# A minibinder against a phospholipase D-like domain from Okeania

A strand edge offers backbone hydrogen bonds, but water satisfies these too, so a binder must also complement the oily and charged side chains around it. This is the problem posed by the chosen site on a phospholipase D-like domain-containing protein from Okeania.

Target sequence, possibly one domain of the protein: MREYLVKALTEAKNRLMIVSPSIKVNVVDKEFLSNLEATLRRKVKVYIIYGIKGSNSQNDDKSIKQLENLKANHKNLLFDKTENSHRKQIICDDKFAIVTSFNFLSFRADPNLTYRDELGVIIRDKQTIEDLFNSGINLII

Starting binder: MSEEELEAMREVDRLEREALRKLHKLEKVSPDVIVIHDPGPTDADDDSPEDAILELESFLEALDLLERRRERRRRRRRR

This is the structural model for those sequences.
Amino acid sequence: MREYLVKALTEAKNRLMIVSPSIKVNVVDKEFLSNLEATLRRKVKVYIIYGIKGSNSQNDDKSIKQLENLKANHKNLLFDKTENSHRKQIICDDKFAIVTSFNFLSFRADPNLTYRDELGVIIRDKQTIEDLFNSGINLII
Amino acid sequence: MSEEELEAMREVDRLEREALRKLHKLEKVSPDVIVIHDPGPTDADDDSPEDAILELESFLEALDLLERRRERRRRRRRR
Repeated sequence: MREYLVKALTEAKNRLMIVSPSIKVNVVDKEFLSNLEATLRRKVKVYIIYGIKGSNSQNDDKSIKQLENLKANHKNLLFDKTENSHRKQIICDDKFAIVTSFNFLSFRADPNLTYRDELGVIIRDKQTIEDLFNSGINLII
Repeated sequence: MSEEELEAMREVDRLEREALRKLHKLEKVSPDVIVIHDPGPTDADDDSPEDAILELESFLEALDLLERRRERRRRRRRR
């Protein structure tokens, strides 16, 4: 997943959407913030949408503050919270979308969760990408 | 473990099977779909069964969008 996030940040030319249920420090690190700022300086319209309702995951307050500071300095960053997003998706221009699920194998009733595997799908159909983007925009309103 | 938690875990299992079934079908019929595995440490112990249900439902909605686009293309001559 990390490599697709870096790919999207570096390749986006017009728009980039990142939807995640939570914001964690192991994802929003110095490298991520540096790549994101470079993307914003290229005038890419960036949407970062997150949701926490019903989640045990903790949002990292420092990471949220750093993203709010970028939003204050870059008008092409939309960084908003939604109440109902449990999506993990990345949409890069109209070139690709990535949608992921919860880790299927680690959630089964195994008290020693020793194997974790997250399934995802890469979608390159332009109209499907547009439908996913529009669905993601509706999370904000 | 409460009865609500057990029922949520059963729903997770049901949604997982549905998601795998849809992925398997889409992978066979669409070159625009690539299934990826992202093995590695996750915070699965931090997620509740209720959160897993919502994430799986969101994933299934994305697969439904892909199926609807494929159905429209089949009806048009381009397919």

The binder lays a strand along the target's Glu118 to Arg124, with two helices packed alongside. All structures and binding outcomes are computed, and none has been tested experimentally. Each mutant is built on the current lead, initially the starting design. Edited residues belong to the binder, and the partners they contact belong to the target.

## The second helix and the loop before the strand

The first mutant combines Asp32 to Ala, Ser58 to Glu and Leu65 to His. Asp32 pairs its backbone with Arg124, Ser58 rests on Arg87, and Leu65 on Asp131 and Leu132. Predicted binding is weaker than that of the current lead. No reliable pose emerges, so the loss cannot be traced to particular contacts.

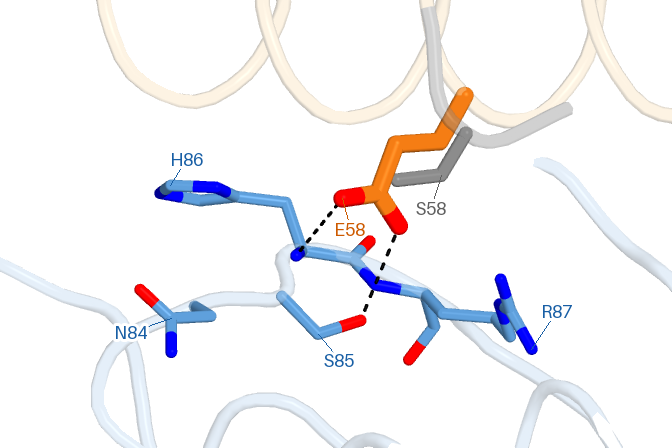
Ser58 to Glu near target His86 and Arg87, with the old side chain gray, the new one orange and target residues blue. Each close-up shows one of several predicted models, with close polar atoms joined by dashes; some don't hold up in repeat predictions, and the text doesn't count them.

Glu55 to Ser shortens a side chain lying against His86 and Phe102. Against the current lead, the prediction is equivalent. Serine only grazes His86 and Ser101, suggesting that the glutamate's packing contributes little.

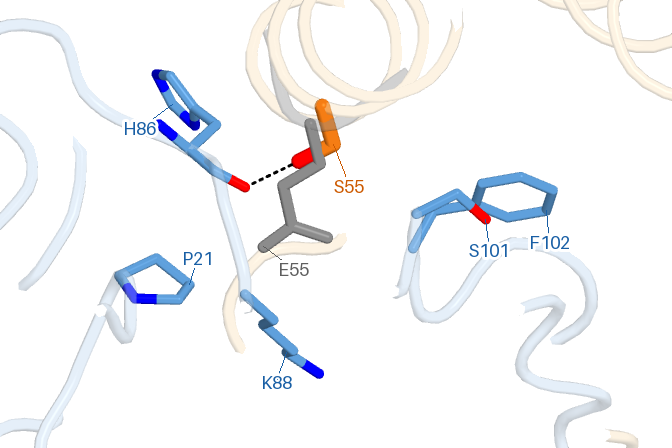
Glu55 to Ser, with target His86, Lys88, Ser101 and Phe102.

## The paired strand and its flanking helices

Glu16 to Tyr, Asp38 to Arg and Leu66 to Phe come together. Glu16 touches Phe104, Asp38 hydrogen-bonds to Met1 and Asp117 but sits near the like-charged Glu118, and Leu66 covers Ile123 and Thr128. Predicted binding goes up, and all three edits are kept. Arg38 forms salt bridges with Glu3 and Glu118, Tyr16 additionally reaches Leu119, and Phe66 retains the leucine's partners. Turning repulsion into attraction is a plausible cause, though the aromatic rings may also contribute.

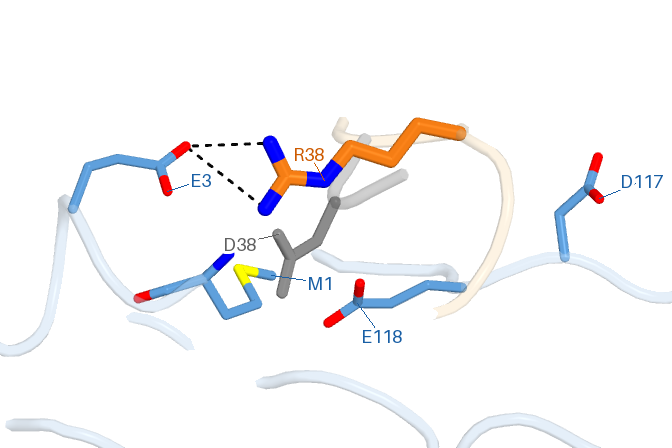
Asp38 to Arg, with the old binder laid onto the new pose and target Met1, Glu3, Asp117 and Glu118 drawn.

Ile34 to Thr alters a residue that pairs with and packs against Ile122, while Leu54 to Gly removes a side chain touching His86. This mutant is predicted to bind more strongly and becomes the current lead. Threonine, β-branched like isoleucine and well suited to strands, keeps both interactions, and glycine hardly reaches His86. These contacts do not explain the gain.

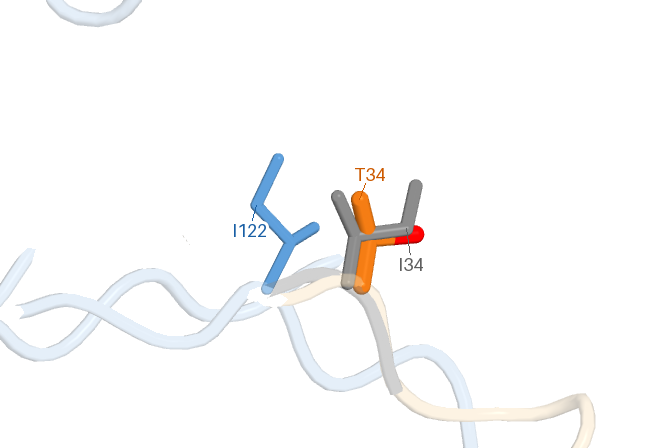
Ile34 to Thr beside target Ile122.

Arg69 to His replaces a residue that lies on Gln127 and forms a salt bridge with Asp131. The modelled comparison favors the mutant, so the edit is carried forward. Histidine hydrogen-bonds to Asp131 and packs on both Gln127 and Thr128. Its compact ring may fit this helix surface better than a long, flexible arginine.

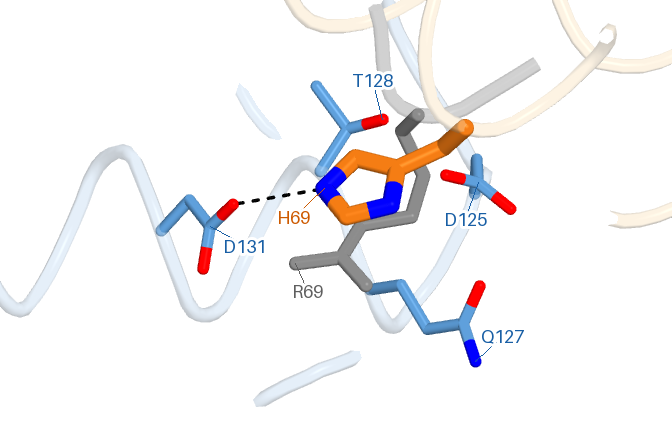
Arg69 to His, with target Asp125, Gln127, Thr128 and Asp131.

Met9 to Asp changes a first-helix residue with no persistent target contact. Predicted binding stays put, and the current lead stands. Aspartate touches Phe107, but a carboxylate probably gains little against an aromatic ring.

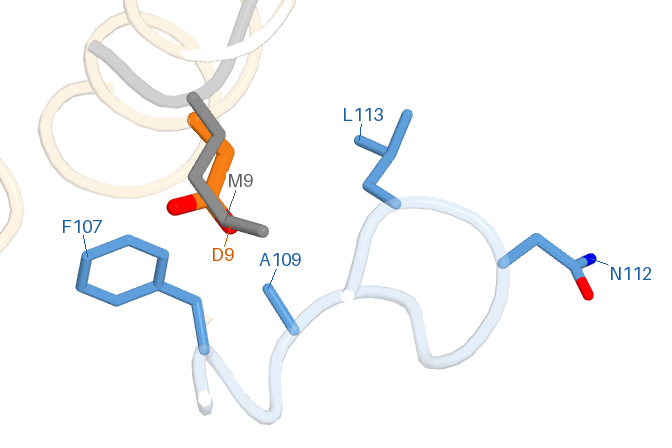
Met9 to Asp near target Phe107 and Leu113.

## The sheet face and its rim

His37 to Phe accompanies Phe59 to Tyr. His37 hydrogen-bonds to Asp117 and packs on it and Leu119, while Phe59 covers Val99, Thr100 and Leu119 to Val121. Binding is predicted to be weaker than for the current lead. Phe37 retains only Leu119, and Tyr59 keeps most of the earlier packing. Losing the Asp117 interaction or accommodating the added hydroxyl could be responsible.

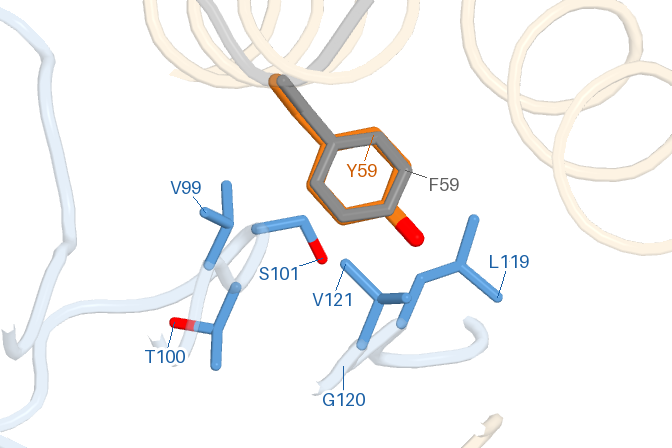
Phe59 to Tyr over target Val99, Thr100, Leu119 and Val121.

Asp51 to Asn neutralizes a residue touching His86, and Leu65 to Tyr enlarges one lying on Thr128, Asp131 and Leu132. Set against the current lead, this mutant is predicted to be worse. Asn51 scarcely meets Ile52 and His86, while Tyr65 gives up Thr128 and reaches Ser135. Either the lost charge or the bulkier ring may be at fault.

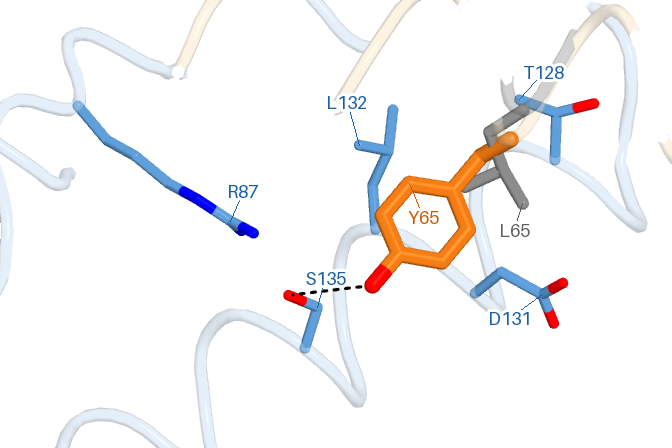
Leu65 to Tyr, with target Thr128, Asp131, Leu132 and Ser135.

The next edits are Pro31 to Glu, Asp46 to Ser and Glu55 to Leu. Pro31 and Asp46 only brush Arg124 and Gln58, respectively, while Glu55 touches His86 and now forms a salt bridge with Lys88. Expected binding holds level, and the edits are set aside. The Glu31 backbone hydrogen-bonds to Arg124, Ser46 meets Phe102, and Leu55 packs on His86, Arg87 and Phe102. These contacts may simply offset the lost salt bridge.

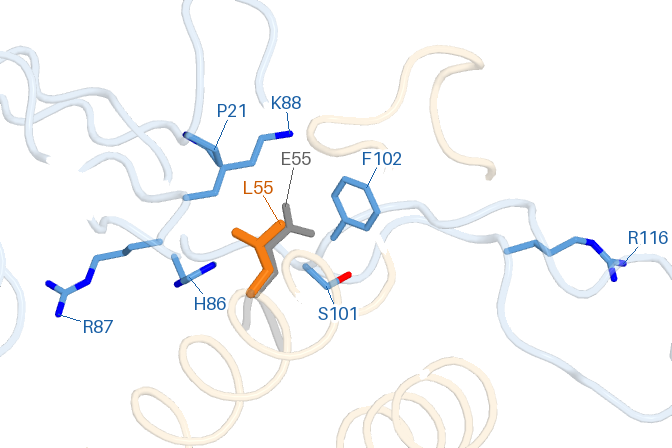
Glu55 to Leu, with target His86, Arg87, Lys88 and Phe102.

Val33 to Leu lengthens a residue in marginal contact with Val121, Ile122 and Arg124, and Phe59 to Ile removes the ring spanning Val99, Thr100 and Leu119 to Val121. Predicted binding is stronger, making this mutant the current lead. Leu33 packs on Val121, while Ile59 sits on Val99, Thr100 and Ser101. The two aliphatic side chains may share the sheet face more comfortably, although neither edit is tested alone.

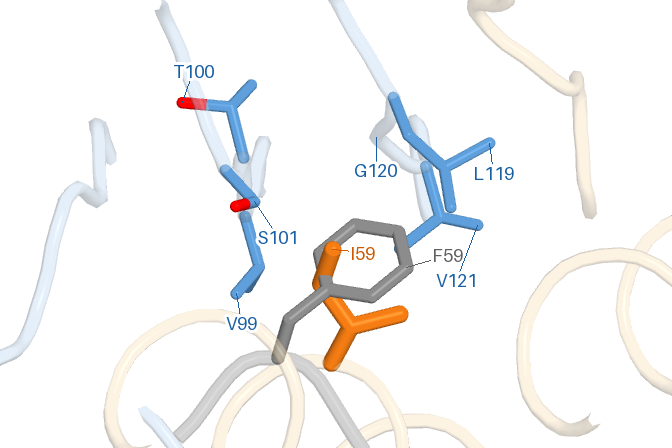
Phe59 to Ile, with target Val99 to Ser101 and Leu119 to Val121.

## The acidic loop and the adjoining helix

Asp45 to Ser, Asp46 to Glu and Glu55 to Ser are combined. Asp45 skims Lys24 and Asn103, Asp46 now forms a salt bridge with Arg116, and Glu55 bonds to Lys88 and Ser101. The prediction matches that for the current lead, which is retained. Both loop positions lose steady contact, and Ser55 packs only on Ser101. The lost salt bridges seem dispensable, perhaps because water competes for these charges.

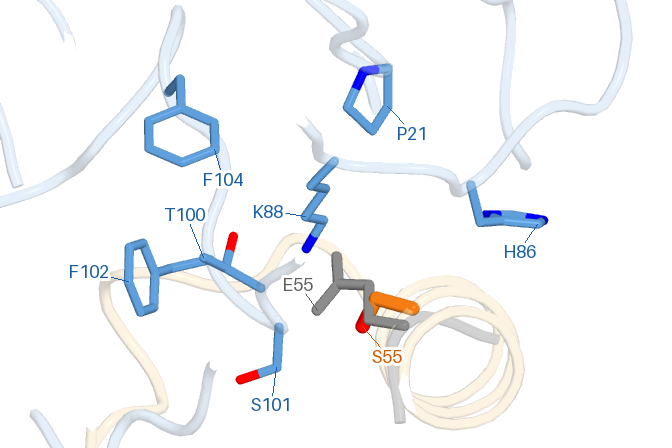
Glu55 to Ser, with target Lys88, Thr100, Ser101 and Phe102.

Another mutant carries Asp32 to Tyr, Asp51 to Met and Ile59 to Glu. Asp32 pairs with Arg124 near the like-charged Asp125, Asp51 bonds to Lys53 and His86, and Ile59 covers Val99 to Ser101. Predicted binding is essentially unchanged, so none is kept. Tyr32 preserves the pairing and packs on Arg124 and Asp125, Met51 meets Pro21, Ile52 and Asn56, and Glu59 touches Val99 and Gly120 while hydrogen-bonding to Ser101. These interactions may compensate for the cost of placing a charge on the sheet face.

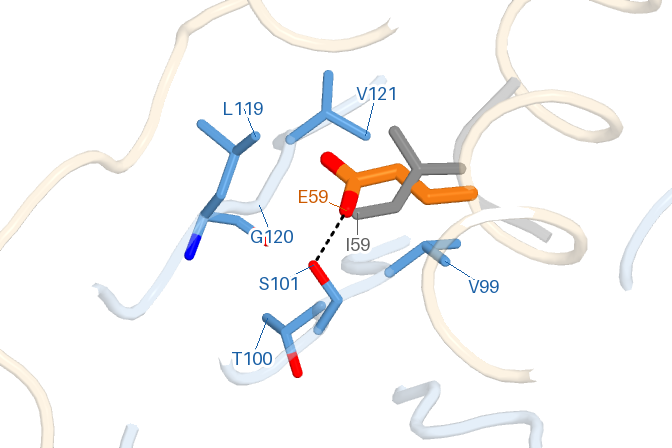
Ile59 to Glu, with target Val99, Ser101 and Gly120.

## The strand side chains and the length of the second helix

Leu33 to Phe and His37 to Leu alter residues that pack on Val121 and on Asp117 and Leu119, respectively. Predicted binding is far weaker than that of the current lead. Phe33 extends to Ile123, which the binder's Phe66 no longer touches, and Leu37 keeps only Asp117. The new ring may crowd its neighbor, and leucine may be a poor partner for a carboxylate. Both replacements of His37 accompany predicted losses, but neither is isolated.

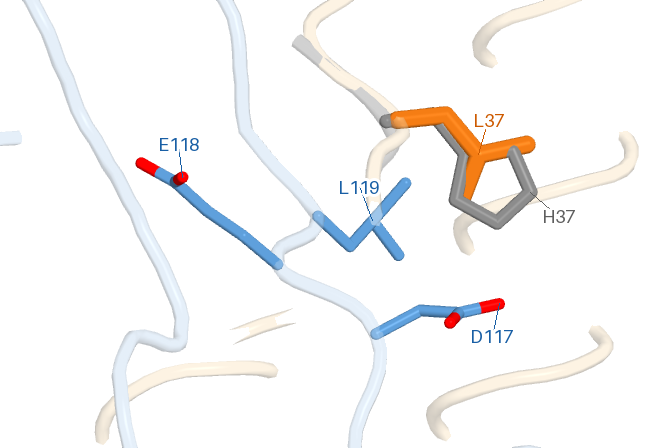
His37 to Leu beside target Asp117, Glu118 and Leu119.

Thr34 to Val comes with Asp45 to Lys and Arg72 to Tyr. Thr34 pairs with and packs on Ile122, Asp45 lightly touches Lys24 and Asn103, and Arg72 grazes Gln127. The computed comparison is even, leaving the current lead in place. Val34 keeps both Ile122 interactions, Lys45 brushes Arg116, and Tyr72 finds no lasting partner. The threonine hydroxyl therefore appears unnecessary.

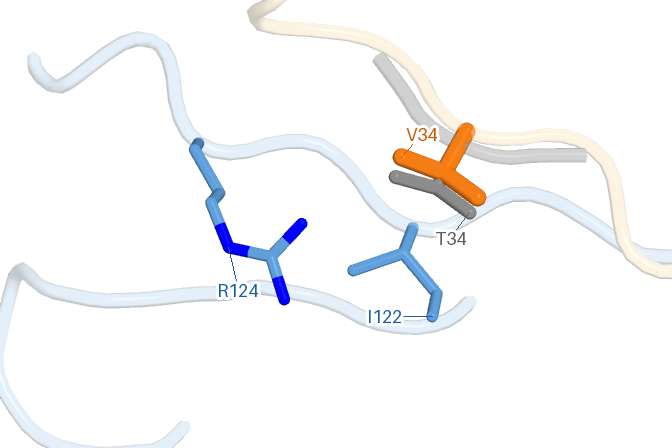
Thr34 to Val near target Ile122 and Arg124.

Asp46 to Gln and Arg73 to Tyr replace residues forming salt bridges with Arg116 and Asp125, respectively, while Ile59 to Gln changes the contact with Val99 to Ser101. Predicted binding goes down, and the edits are dropped. Gln46 makes only glancing contacts, Tyr73 has no steady partner, and Gln59 touches Val99 and hydrogen-bonds to the Val99 and Leu119 backbones. Earlier mutants tolerate losing the Arg116 bridge or placing glutamate at 59, so the lost Asp125 bridge is a reasonable, unproven suspect.

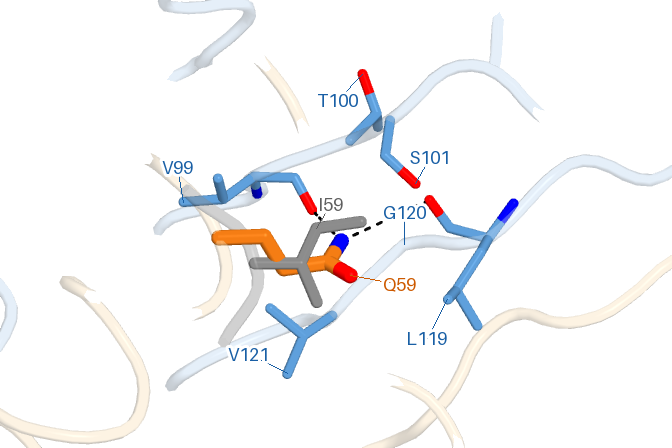
Ile59 to Gln, with target Val99, Thr100, Ser101 and Leu119.

Ala52 to Lys lengthens a side chain resting on Phe104. Predicted binding is on par with that of the current lead, which stays. Lysine only skirts Ser101 to Phe104, suggesting that its flexible chain is accommodated without adding useful packing.

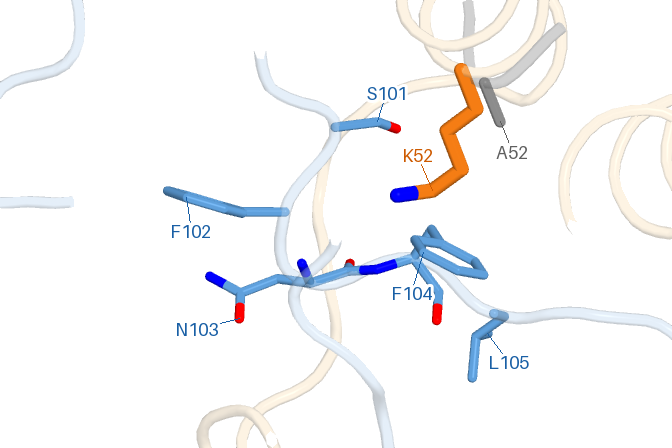
Ala52 to Lys alongside target Ser101 to Leu105.

Leu65 to Ile moves the branch point of a residue packed on Asp131 and Leu132. Mutant and current lead are predicted to be equivalent, and leucine remains. Isoleucine keeps Asp131 and exchanges Leu132 for Thr128, so either aliphatic shape seems to serve.

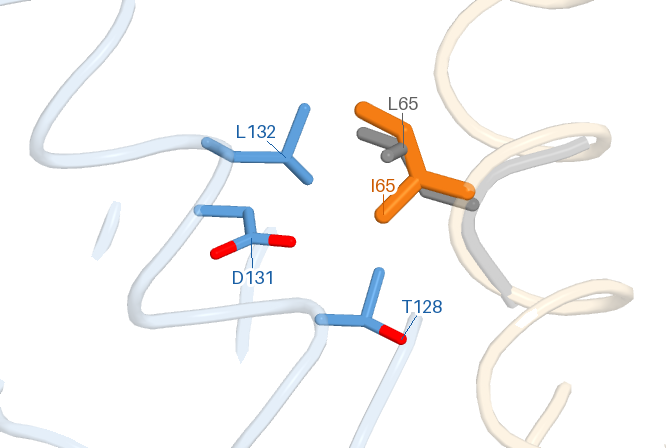
Leu65 to Ile, with target Thr128, Asp131 and Leu132.

## The whole interface

The best design carries Glu16 to Tyr, Val33 to Leu, Ile34 to Thr, Asp38 to Arg, Leu54 to Gly, Phe59 to Ile, Leu66 to Phe and Arg69 to His. Its interface is confidently modelled, and its predicted binding is far better than at the start.

Final binder: MSEEELEAMREVDRLYREALRKLHKLEKVSPDLTVIHRPGPTDADDDSPEDAIGELESILEALDLFERHRERRRRRRRR

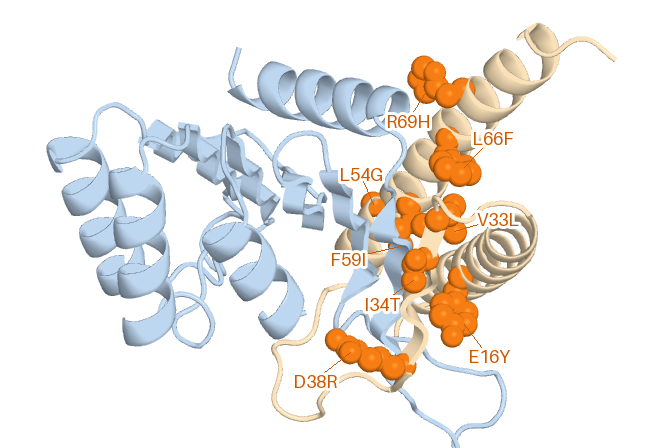
The final complex, with the target pale blue, the binder pale orange and side chains that differ from the start as orange spheres.

The predictions favor a strand pairing through binder positions 32, 34, 36, 38 and 40, with a small β-branched residue at 34, histidine at 37 and arginine at 38 facing the target's Glu3 and Glu118. Around it, they favor aliphatic side chains at binder positions 33, 59 and 65, and aromatic rings at 16 and 66. Toward the end of the second helix, they favor histidine at 69 against the target's Asp131 and retaining arginine at 73 opposite its Asp125. Among the retained edits, only His69 is supported by a single-edit comparison.

Binder positions 9, 45, 52 and 55 tolerate the changes tried. The predictions caution against replacing His37 with a hydrophobic residue, or placing rings at 33 or 65, although each warning rests on mutants with several edits.